Student: The target is an ApaG domain protein from Gammaproteobacteria, with this sequence: MPADMPLAIEVVTQYIEEQSEPSKGRYLFHYSLSLTNVSHHTLTLKRRNWQITDGNGEQMQVEGAGVVGETPTLVPGQTFRYTSSVVLATPLGSMTGYYTLEGDHGALKAAIPRFQLSVPGALH

The binder is a nanobody, starting as: QVQLQESGGGLVQAGGSLRLSCAASGRISDDSAMGWFRQAPGKEREFVAAVRLKDGEKYYADSVKGRFTISRDNAKNTVFLQMNSLKPEDTAVYYCAGDDFRPGFGRPSNVDYWGKGTQVTVSS

This is the structural model for those sequences.
């Protein structure tokens, strides 16, 4: 684990059956992030970058400004939570990526640990 | 009904640039995406790039990330694909795609609207 990670990141995922169409290869998931500033600096979240891998090993890159229309500023110890969605072509996949932050002494990145997305029962 | 019209294709030398445009007639839902697929001779149609209309989130195939930029003009229902550092491997018919669009993971059969395509040829 990197020793100087500026954010503590927790992720919860949920398959959204009512918005999915497995017969058309459409599997929709929500992912909810809790981002806690564990640094001694004030941090502003500026951009997000995702690498999404489906069950066939195919990869896609996603980028955007902020998260859910916001560029939150977090003082030391503050937590920001948000939920977003992703559509996979397979019942299994994973996401990883990073946030680009602005801190007291310039830009920095916070890695997002890889997490899995699965239709219930697909891993078991 | 939505109709998509591409423009901007042509012949360019390797290392060069082209800008594709796609104009939509009618309204595509804000919950949808517009983007580009391409098809080289003898190959299946593959995802290139997309932008989600609701929030402007951008999606890129790994093969074009860093070289291609997707953008939009919401006032004109138009998306653009700026293609830089073109390689002979980018030679293909480029198709605009819209609505119920899955960035790179779904089958082309899941796309609701297609343009007629525009030829891009990159010579060495």
């Amino acid at each position: 684990m990197p020793a100087d990670m500026p954010l503590a990141i927790e992720v919860v995922t949920q398959y959204i059956e009512e918005q999915s169409e497995p017969s058309k290869g459409r599997y929709l998931f929500h992912y909810s992030l809790s981002l806690t500033n564990v640094s001694h600096h004030t941090l502003t979240l500026k951009r997000r970058n995702w690498q999404i891998t489906d069950g066939n090993g195919e990869q896609m890159q996603v980028e955007g400004a902020g998260v859910v229309g916001e560029t939150p500023t977090l003082v030391p110890g503050q937590t920001f939570r948000y939920t977003s969605s992703v559509v996979l072509a397979t019942p299994l996949g994973s996401m990883t990526g990073y946030y680009t932050l602005e801190g007291d002494h310039g830009a920095l990145k916070a890695a997002i640990p890889r997490f899995q997305l699965s239709v219930p029962g697909a891993l078991h | 009904q939505v109709q998509l019209q591409e423009s901007g294709g042509g012949l360019v030398q390797a290392g060069g640039s082209l800008r594709l445009s796609c104009a939509a007639s009618g309204r595509i839902s804000d919950d949808s995406a517009m983007g580009w697929f391409r098809q080289a001779p003898g190959k299946e149609r593959e995802f290139v790039a997309a932008v989600r209309l609701k929030d402007g989130e951008k999606y890129y195939a790994d093969s074009v990330k860093g070289r291609f930029t997707i953008s939009r003009d919401n006032a004109k229902n138009t998306v653009f694909l700026q293609m830089n550092s073109l390689k002979p491997e980018d030679t293909a018919v480029y198709y605009c795609a819209g609505d119920d669009f899955r960035p790179g993971f779904g089958r082309p059969s899941n796309v609701d609207y297609w343009g007629k395509g525009t030829q891009v040829t990159v010579s060495s």

How does it sit?

Tutor: Every structure and binding verdict here is computed, not measured. Numbering is sequential along each chain, with no antibody scheme.

The binder's CDR2 and adjoining framework follow a target strand, with Lys58 and Tyr60 making backbone hydrogen bonds to target Glu63 and Gln61. Binder Phe47 and Tyr59 rest on target Met60, while binder Glu57 and Lys65 form salt bridges with target Arg48 and Glu63. From CDR3, Phe105 lies against target Ile52, Asp54, Glu58, Gln59 and Met60.

Student: Is P103W bad news for binding?

Tutor: Yes, the prediction is weaker binding. Pro103 in CDR3 has no steady target contact, and with tryptophan the binder cannot be placed reliably. The large ring may crowd the loop or change its shape. The starting design remains the incumbent, the best so far, on which each variant is built.

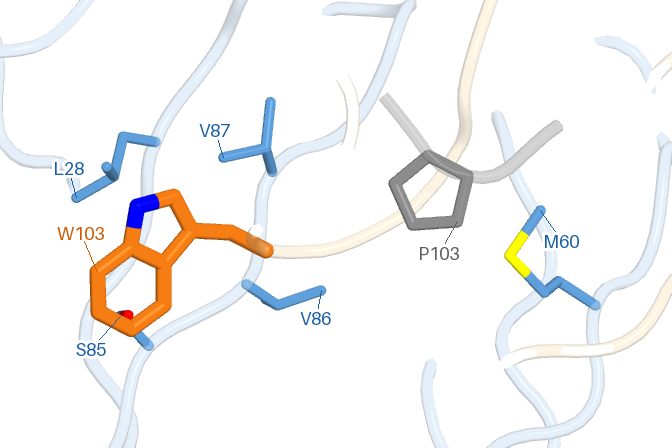
P103W laid onto the earlier pose, with the old side chain gray, the new one orange, and target residues including Val86 and Val87 blue. Dashes in these pictures mark polar contacts in a single prediction; the discussion ignores those that don't recur across predictions.

Student: Suppose R52G, K58E, Y59R and P103V are introduced. What happens to binding?

Tutor: It is predicted to weaken, so none is kept. Removing binder Arg52 might ease repulsion with target Arg48, but Y59R puts a charge where a ring covered target Met60 and Val62. No dependable pose emerges, and the mutations cannot be separated.

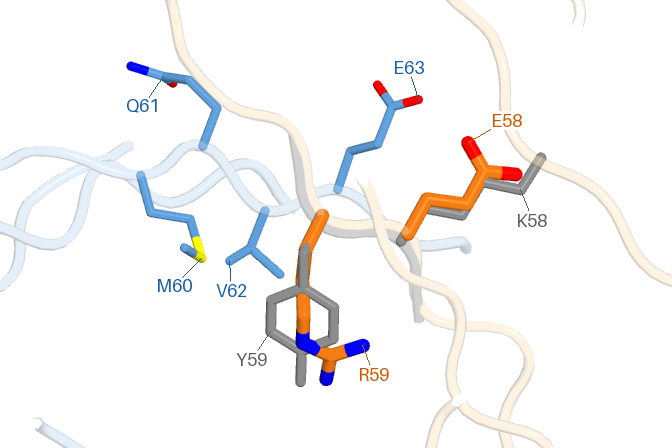
Y59R and K58E laid onto the earlier pose, beside target Met60, Gln61, Val62 and Glu63.

Student: What happens if we go with G104V and G106L?

Tutor: Predicted binding gets weaker, and the incumbent stays. Binder Gly104 only grazes target Met60, Gly106 has no steady partner, and the variant's placement is uncertain. The contacts don't explain the loss.

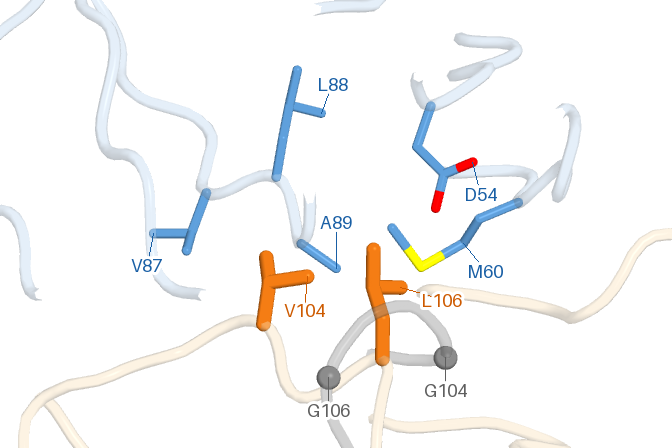
G106L and G104V near target Met60, Val87 and Leu88.

Student: If we make D30S, D100L, P103G and F105P, do we lose affinity?

Tutor: Yes, predicted affinity falls, and the set is dropped. Of the residues replaced, only Phe105 steadily touches the target. Losing its ring is a plausible cause, though nothing isolates it and the new pose is unreliable.

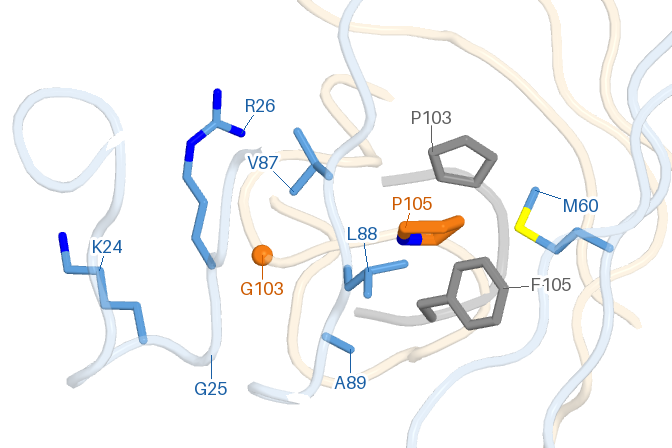
F105P and P103G with target Arg26, Met60, Val87 and Leu88.

Student: How does the variant with K54S, K58L, G104V and G106L compare with the incumbent?

Tutor: It outperforms it in predicted affinity, and all four mutations carry forward. Binder Leu58 keeps the backbone bond to target Glu63 and adds packing against it. Binder Leu106 gains nonpolar contact with target Met60 and Leu88, Val104 brushes target Arg26, and Ser54 has no steady partner. Meanwhile, binder Phe105 loses target Ile52, Asp54 and Glu58.

The two glycine replacements are unfavorable without K54S and K58L, so one or both lysine replacements seem to make the difference.

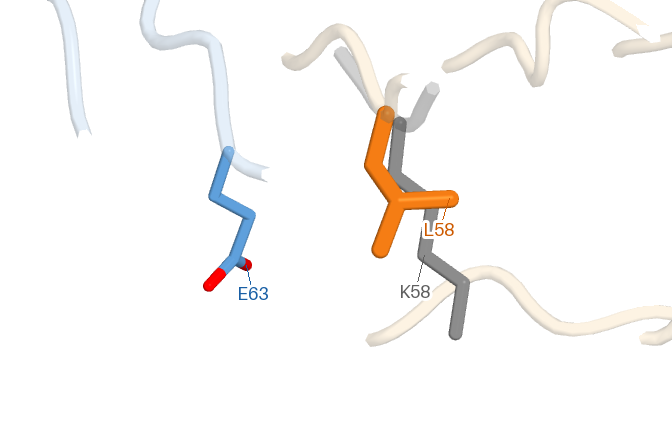
K58L beside target Glu63.

Student: Do D55E, E57D, L58A and Y59F make the association less stable?

Tutor: Yes, far less stable in the prediction, so they are discarded. In the incumbent, Asp55 and Glu57 both form salt bridges with target Arg48. The swaps keep the charges but alter their reach, which may spoil that pairing. The binder also loses Leu58's bulk and Tyr59's hydroxyl, and no trustworthy pose shows which matters.

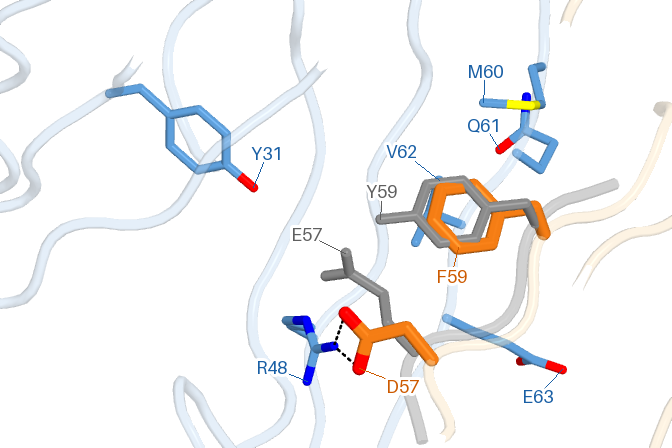
Y59F and E57D with target Arg48, Met60 and Val62.

Student: Are L58P and Y59R bad news for binding?

Tutor: Yes, predicted binding is much weaker, and the incumbent holds. Proline lacks an amide hydrogen and constrains the backbone, so it could disrupt pairing with target Glu63. Arginine seems a poor substitute for the ring on nonpolar target Met60 and Val62. Both are inferences, since the pose is unresolved.

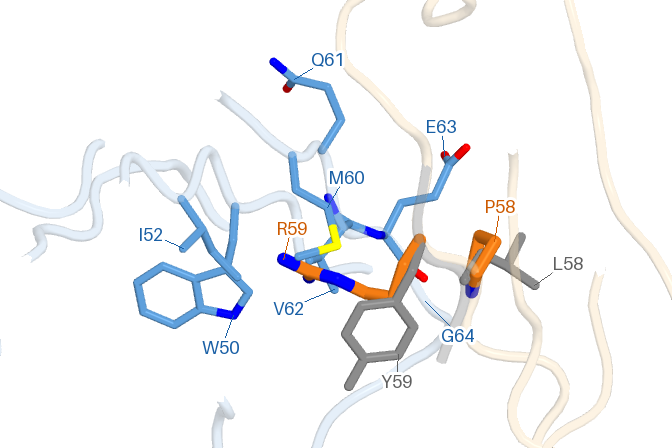
Y59R and L58P laid onto the earlier pose, near target Met60, Val62 and Glu63.

Student: Suppose E57Y and L106M go in. What would binding do?

Tutor: It is expected to weaken sharply, so neither stays. Tyrosine cannot reproduce binder Glu57's salt bridge with target Arg48, and methionine is more flexible than the leucine resting on target Met60 and Leu88. Either could contribute, and the variant has no reliable placement.

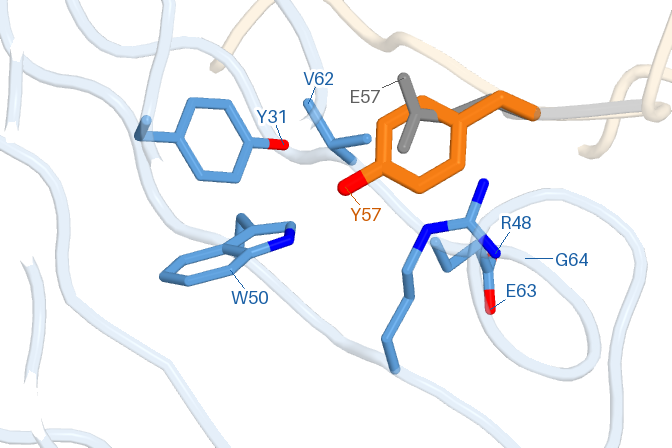
E57Y laid onto the earlier pose, near target Arg48, Trp50 and Val62.

Student: What happens to binding with D99F and P103G?

Tutor: It improves greatly in the prediction, making this the incumbent. Binder position 99 has no steady contact before or after, and Gly103 only skims target Val87, but the pose shifts. Binder Val104 gains a backbone hydrogen bond with target Val87, and both it and Phe105 now press against target Ile52. Some packing goes: binder Glu57 on target Arg48, binder Asp62 on target Gln59, and binder Leu106 on target Met60.

Glycine may free the loop to meet the target strand, but D99F could share the credit.

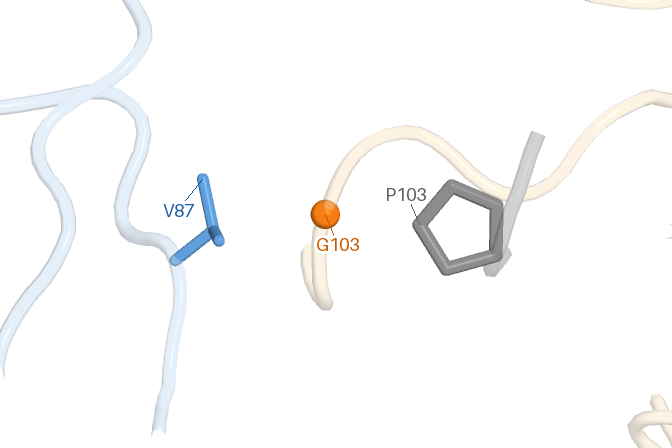
P103G beside target Val87, with the old binder laid onto the new pose.

Student: If we make L106F, do we lose affinity?

Tutor: No, we gain predicted affinity, and Phe106 is kept. Leu106 now makes only glancing contact with target Met60, whereas phenylalanine settles against it. The larger ring probably spans the gap, and aromatic rings pair well with methionine. Binder Phe105 gives up contact with target Thr53.

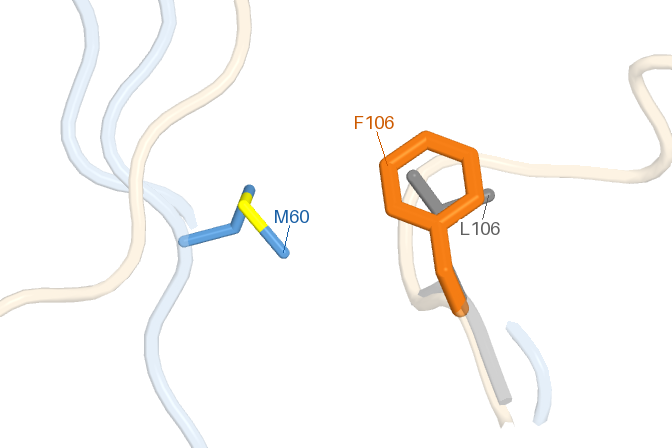
L106F beside target Met60.

Student: How does F105L compare with the incumbent?

Tutor: It falls far short in predicted affinity, so Phe105 stays. The ring spans target Ile52, Asp54, Glu58, Gln59 and Met60, whereas leucine ends up against target Arg26, Val87 and Ala89. Despite some new contacts, binder Val104 loses its backbone bond, and binder Lys65 and Arg107 lose salt bridges to target Glu63 and Glu58. The ring appears to anchor the wider arrangement.

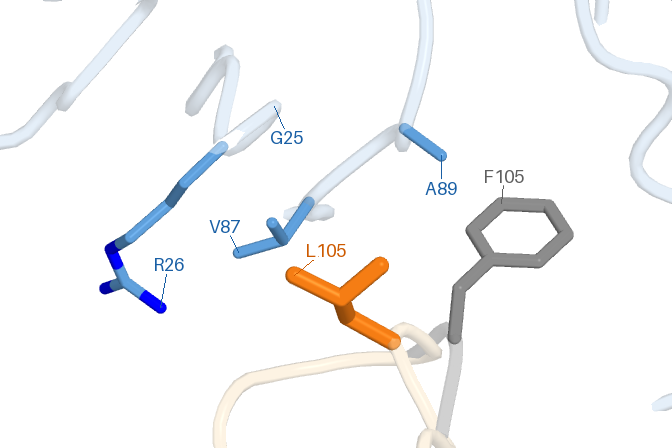
F105L with target Arg26, Val87 and Ala89, the old binder laid onto the new pose.

Student: Do L58K and F105Y make the association less stable?

Tutor: Yes, the computed association is much less stable, and both are rejected. They replace the leucine lying on target Glu63 and add a hydroxyl to the binder's well-packed ring. With no credible pose, this variant alone cannot apportion the loss.

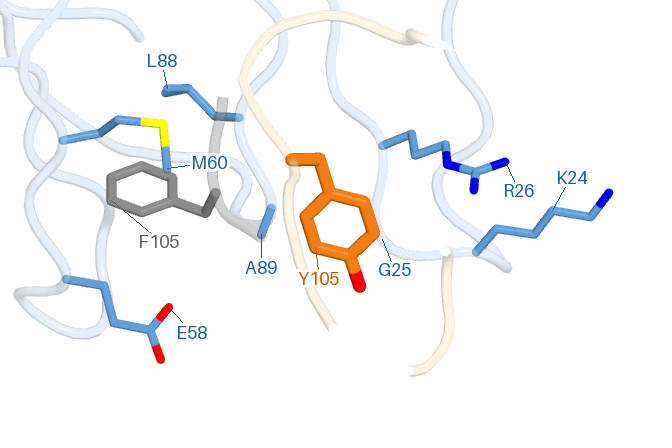
F105Y with target Arg26, Glu58, Met60 and Leu88.

Student: Is combining L58K, G103T, V104L and F106G bad news?

Tutor: Yes, very bad news for predicted binding, and the incumbent stands. F106G removes the ring on target Met60, V104L reshapes the side chain on target Ile52 and Val86, and G103T restricts the loop. Any of these, or L58K, might contribute, but the pose is too uncertain to say.

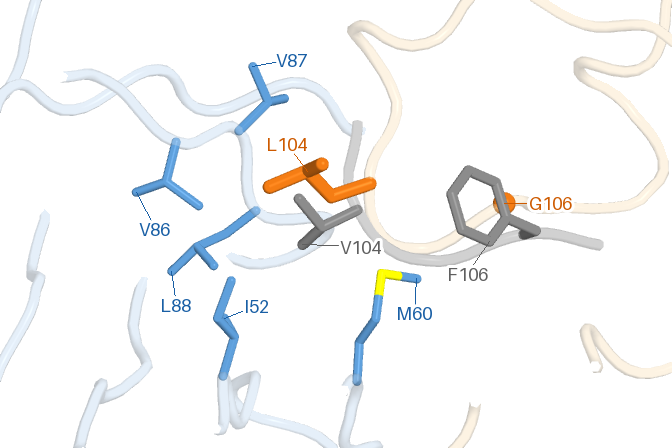
V104L and F106G with target Ile52, Met60, Val86 and Val87.

Student: Suppose L58F is introduced alone. What happens?

Tutor: Binding is predicted to weaken, so Leu58 stays. Phenylalanine retains both the backbone bond and the packing with target Glu63, and binder Arg52 is no longer close to the like charge of target Arg48. These contacts don't account for the decline.

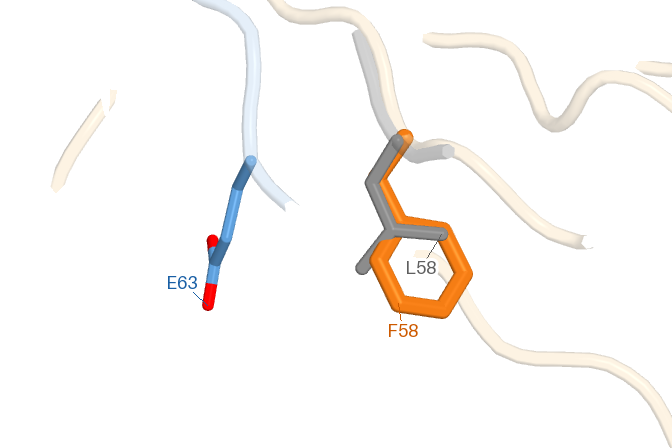
L58F beside target Glu63.

Student: What if we go with G103L?

Tutor: Modelled binding gets much weaker, and glycine is retained. Binder Gly103 hardly meets target Val87, yet leucine leaves the complex without a convincing pose. As with tryptophan earlier, bulk seems unwelcome here, perhaps because the loop needs room to turn.

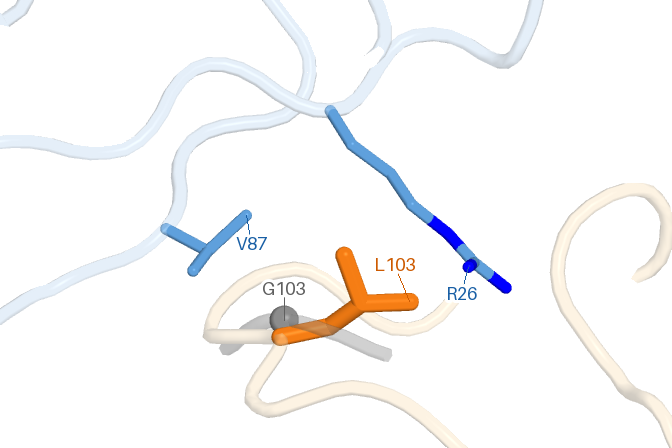
G103L near target Arg26 and Val87.

Student: If we make F105Y by itself, do we lose affinity?

Tutor: Yes, predicted affinity falls steeply, and the incumbent is unchanged. Of phenylalanine's partners, tyrosine keeps only target Glu58. Its hydroxyl may be too large or too polar for the site. This mutation thus suffices for a large loss without L58K.

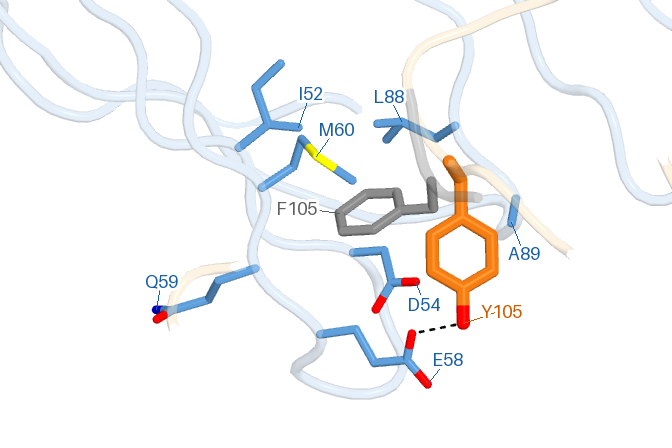
F105Y with target Ile52, Asp54, Glu58, Gln59 and Met60.

Student: How does the variant with V104L and F106R compare?

Tutor: It falls far short of the incumbent's predicted affinity and is set aside. Binder Leu104 lies on target Met60, without valine's packing on target Ile52 and Val86 or its bond to target Val87. Binder Arg106 merely grazes Met60. Binder Glu57 regains packing on target Arg48, but that apparently cannot offset the disturbed CDR3.

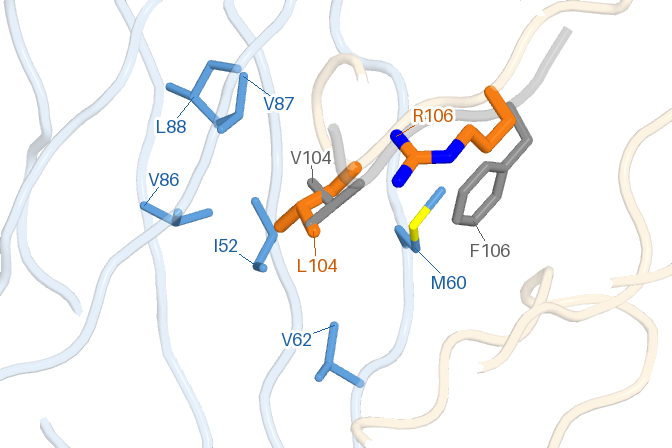
V104L and F106R with target Ile52, Met60, Val86 and Val87.

Student: Do L58Q and F105I make the association less stable?

Tutor: Yes, far less stable by prediction, so neither is adopted. Glutamine makes binder position 58 polar, and branched isoleucine lacks the flat face that lies against target Ile52 and Met60. No firm pose results, but the single mutations at 105 make the lost ring the likelier cause.

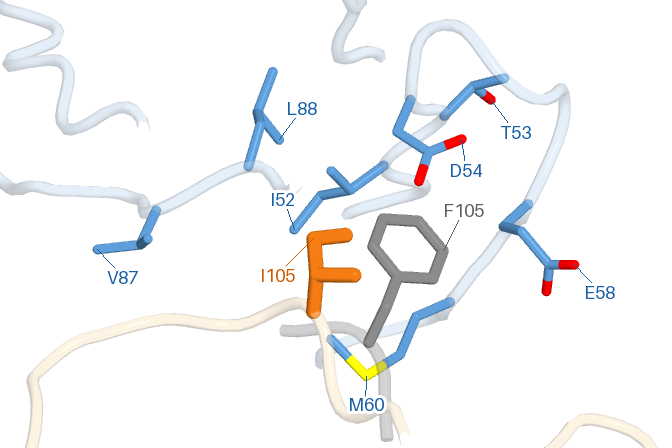
F105I with target Ile52, Asp54, Glu58 and Met60.

Student: Which design is best overall?

Tutor: The incumbent carrying K54S, K58L, D99F, P103G, G104V and G106F relative to the start, which it far surpasses in predicted binding. Its sequence is: QVQLQESGGGLVQAGGSLRLSCAASGRISDDSAMGWFRQAPGKEREFVAAVRLSDGELYYADSVKGRFTISRDNAKNTVFLQMNSLKPEDTAVYYCAGFDFRGVFFRPSNVDYWGKGTQVTVSS

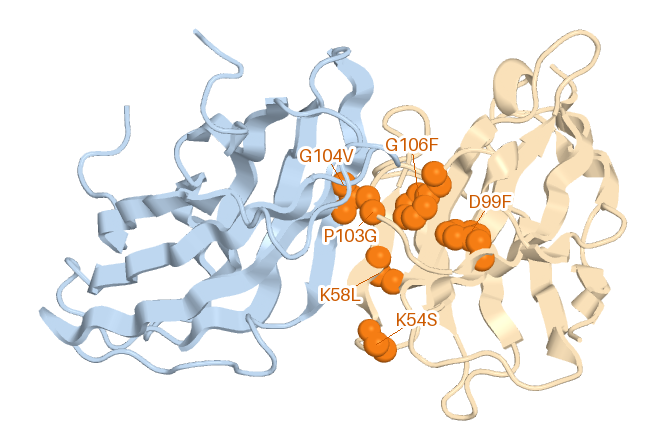
The whole final complex, with the target pale blue, the binder pale orange, and side chains that differ from the start as orange spheres.

Student: What does this target want from a binder?

Tutor: The predictions favor backbone pairing with its strands and nonpolar cover around its Met60 and Ile52. Binder Leu58 and Tyr60 pair with target Glu63 and Gln61, and binder Val104 with target Val87. The binder's aromatic Phe47, Tyr59, Phe105 and Phe106 gather on Met60. Complementary charges accompany them: binder Glu57 with target Arg48, binder Lys65 with target Glu63, and binder Arg107 with target Glu58.

The clearest predicted preferences come from single mutations in the binder: phenylalanine over leucine or tyrosine at 105, phenylalanine over leucine at 106, glycine over leucine at 103, and leucine over phenylalanine at 58. Support for Glu57, Tyr59 and the compact Val104 is less direct, because they change only in combinations, and the contributions of Ser54 and Phe99 remain unresolved.

The predictions argue against bulk at binder position 103 and against altering the ring at 105. More tentatively, they disfavor proline in the paired strand, charged side chains over target Met60, and disturbing the binder's acidic residues that face target Arg48.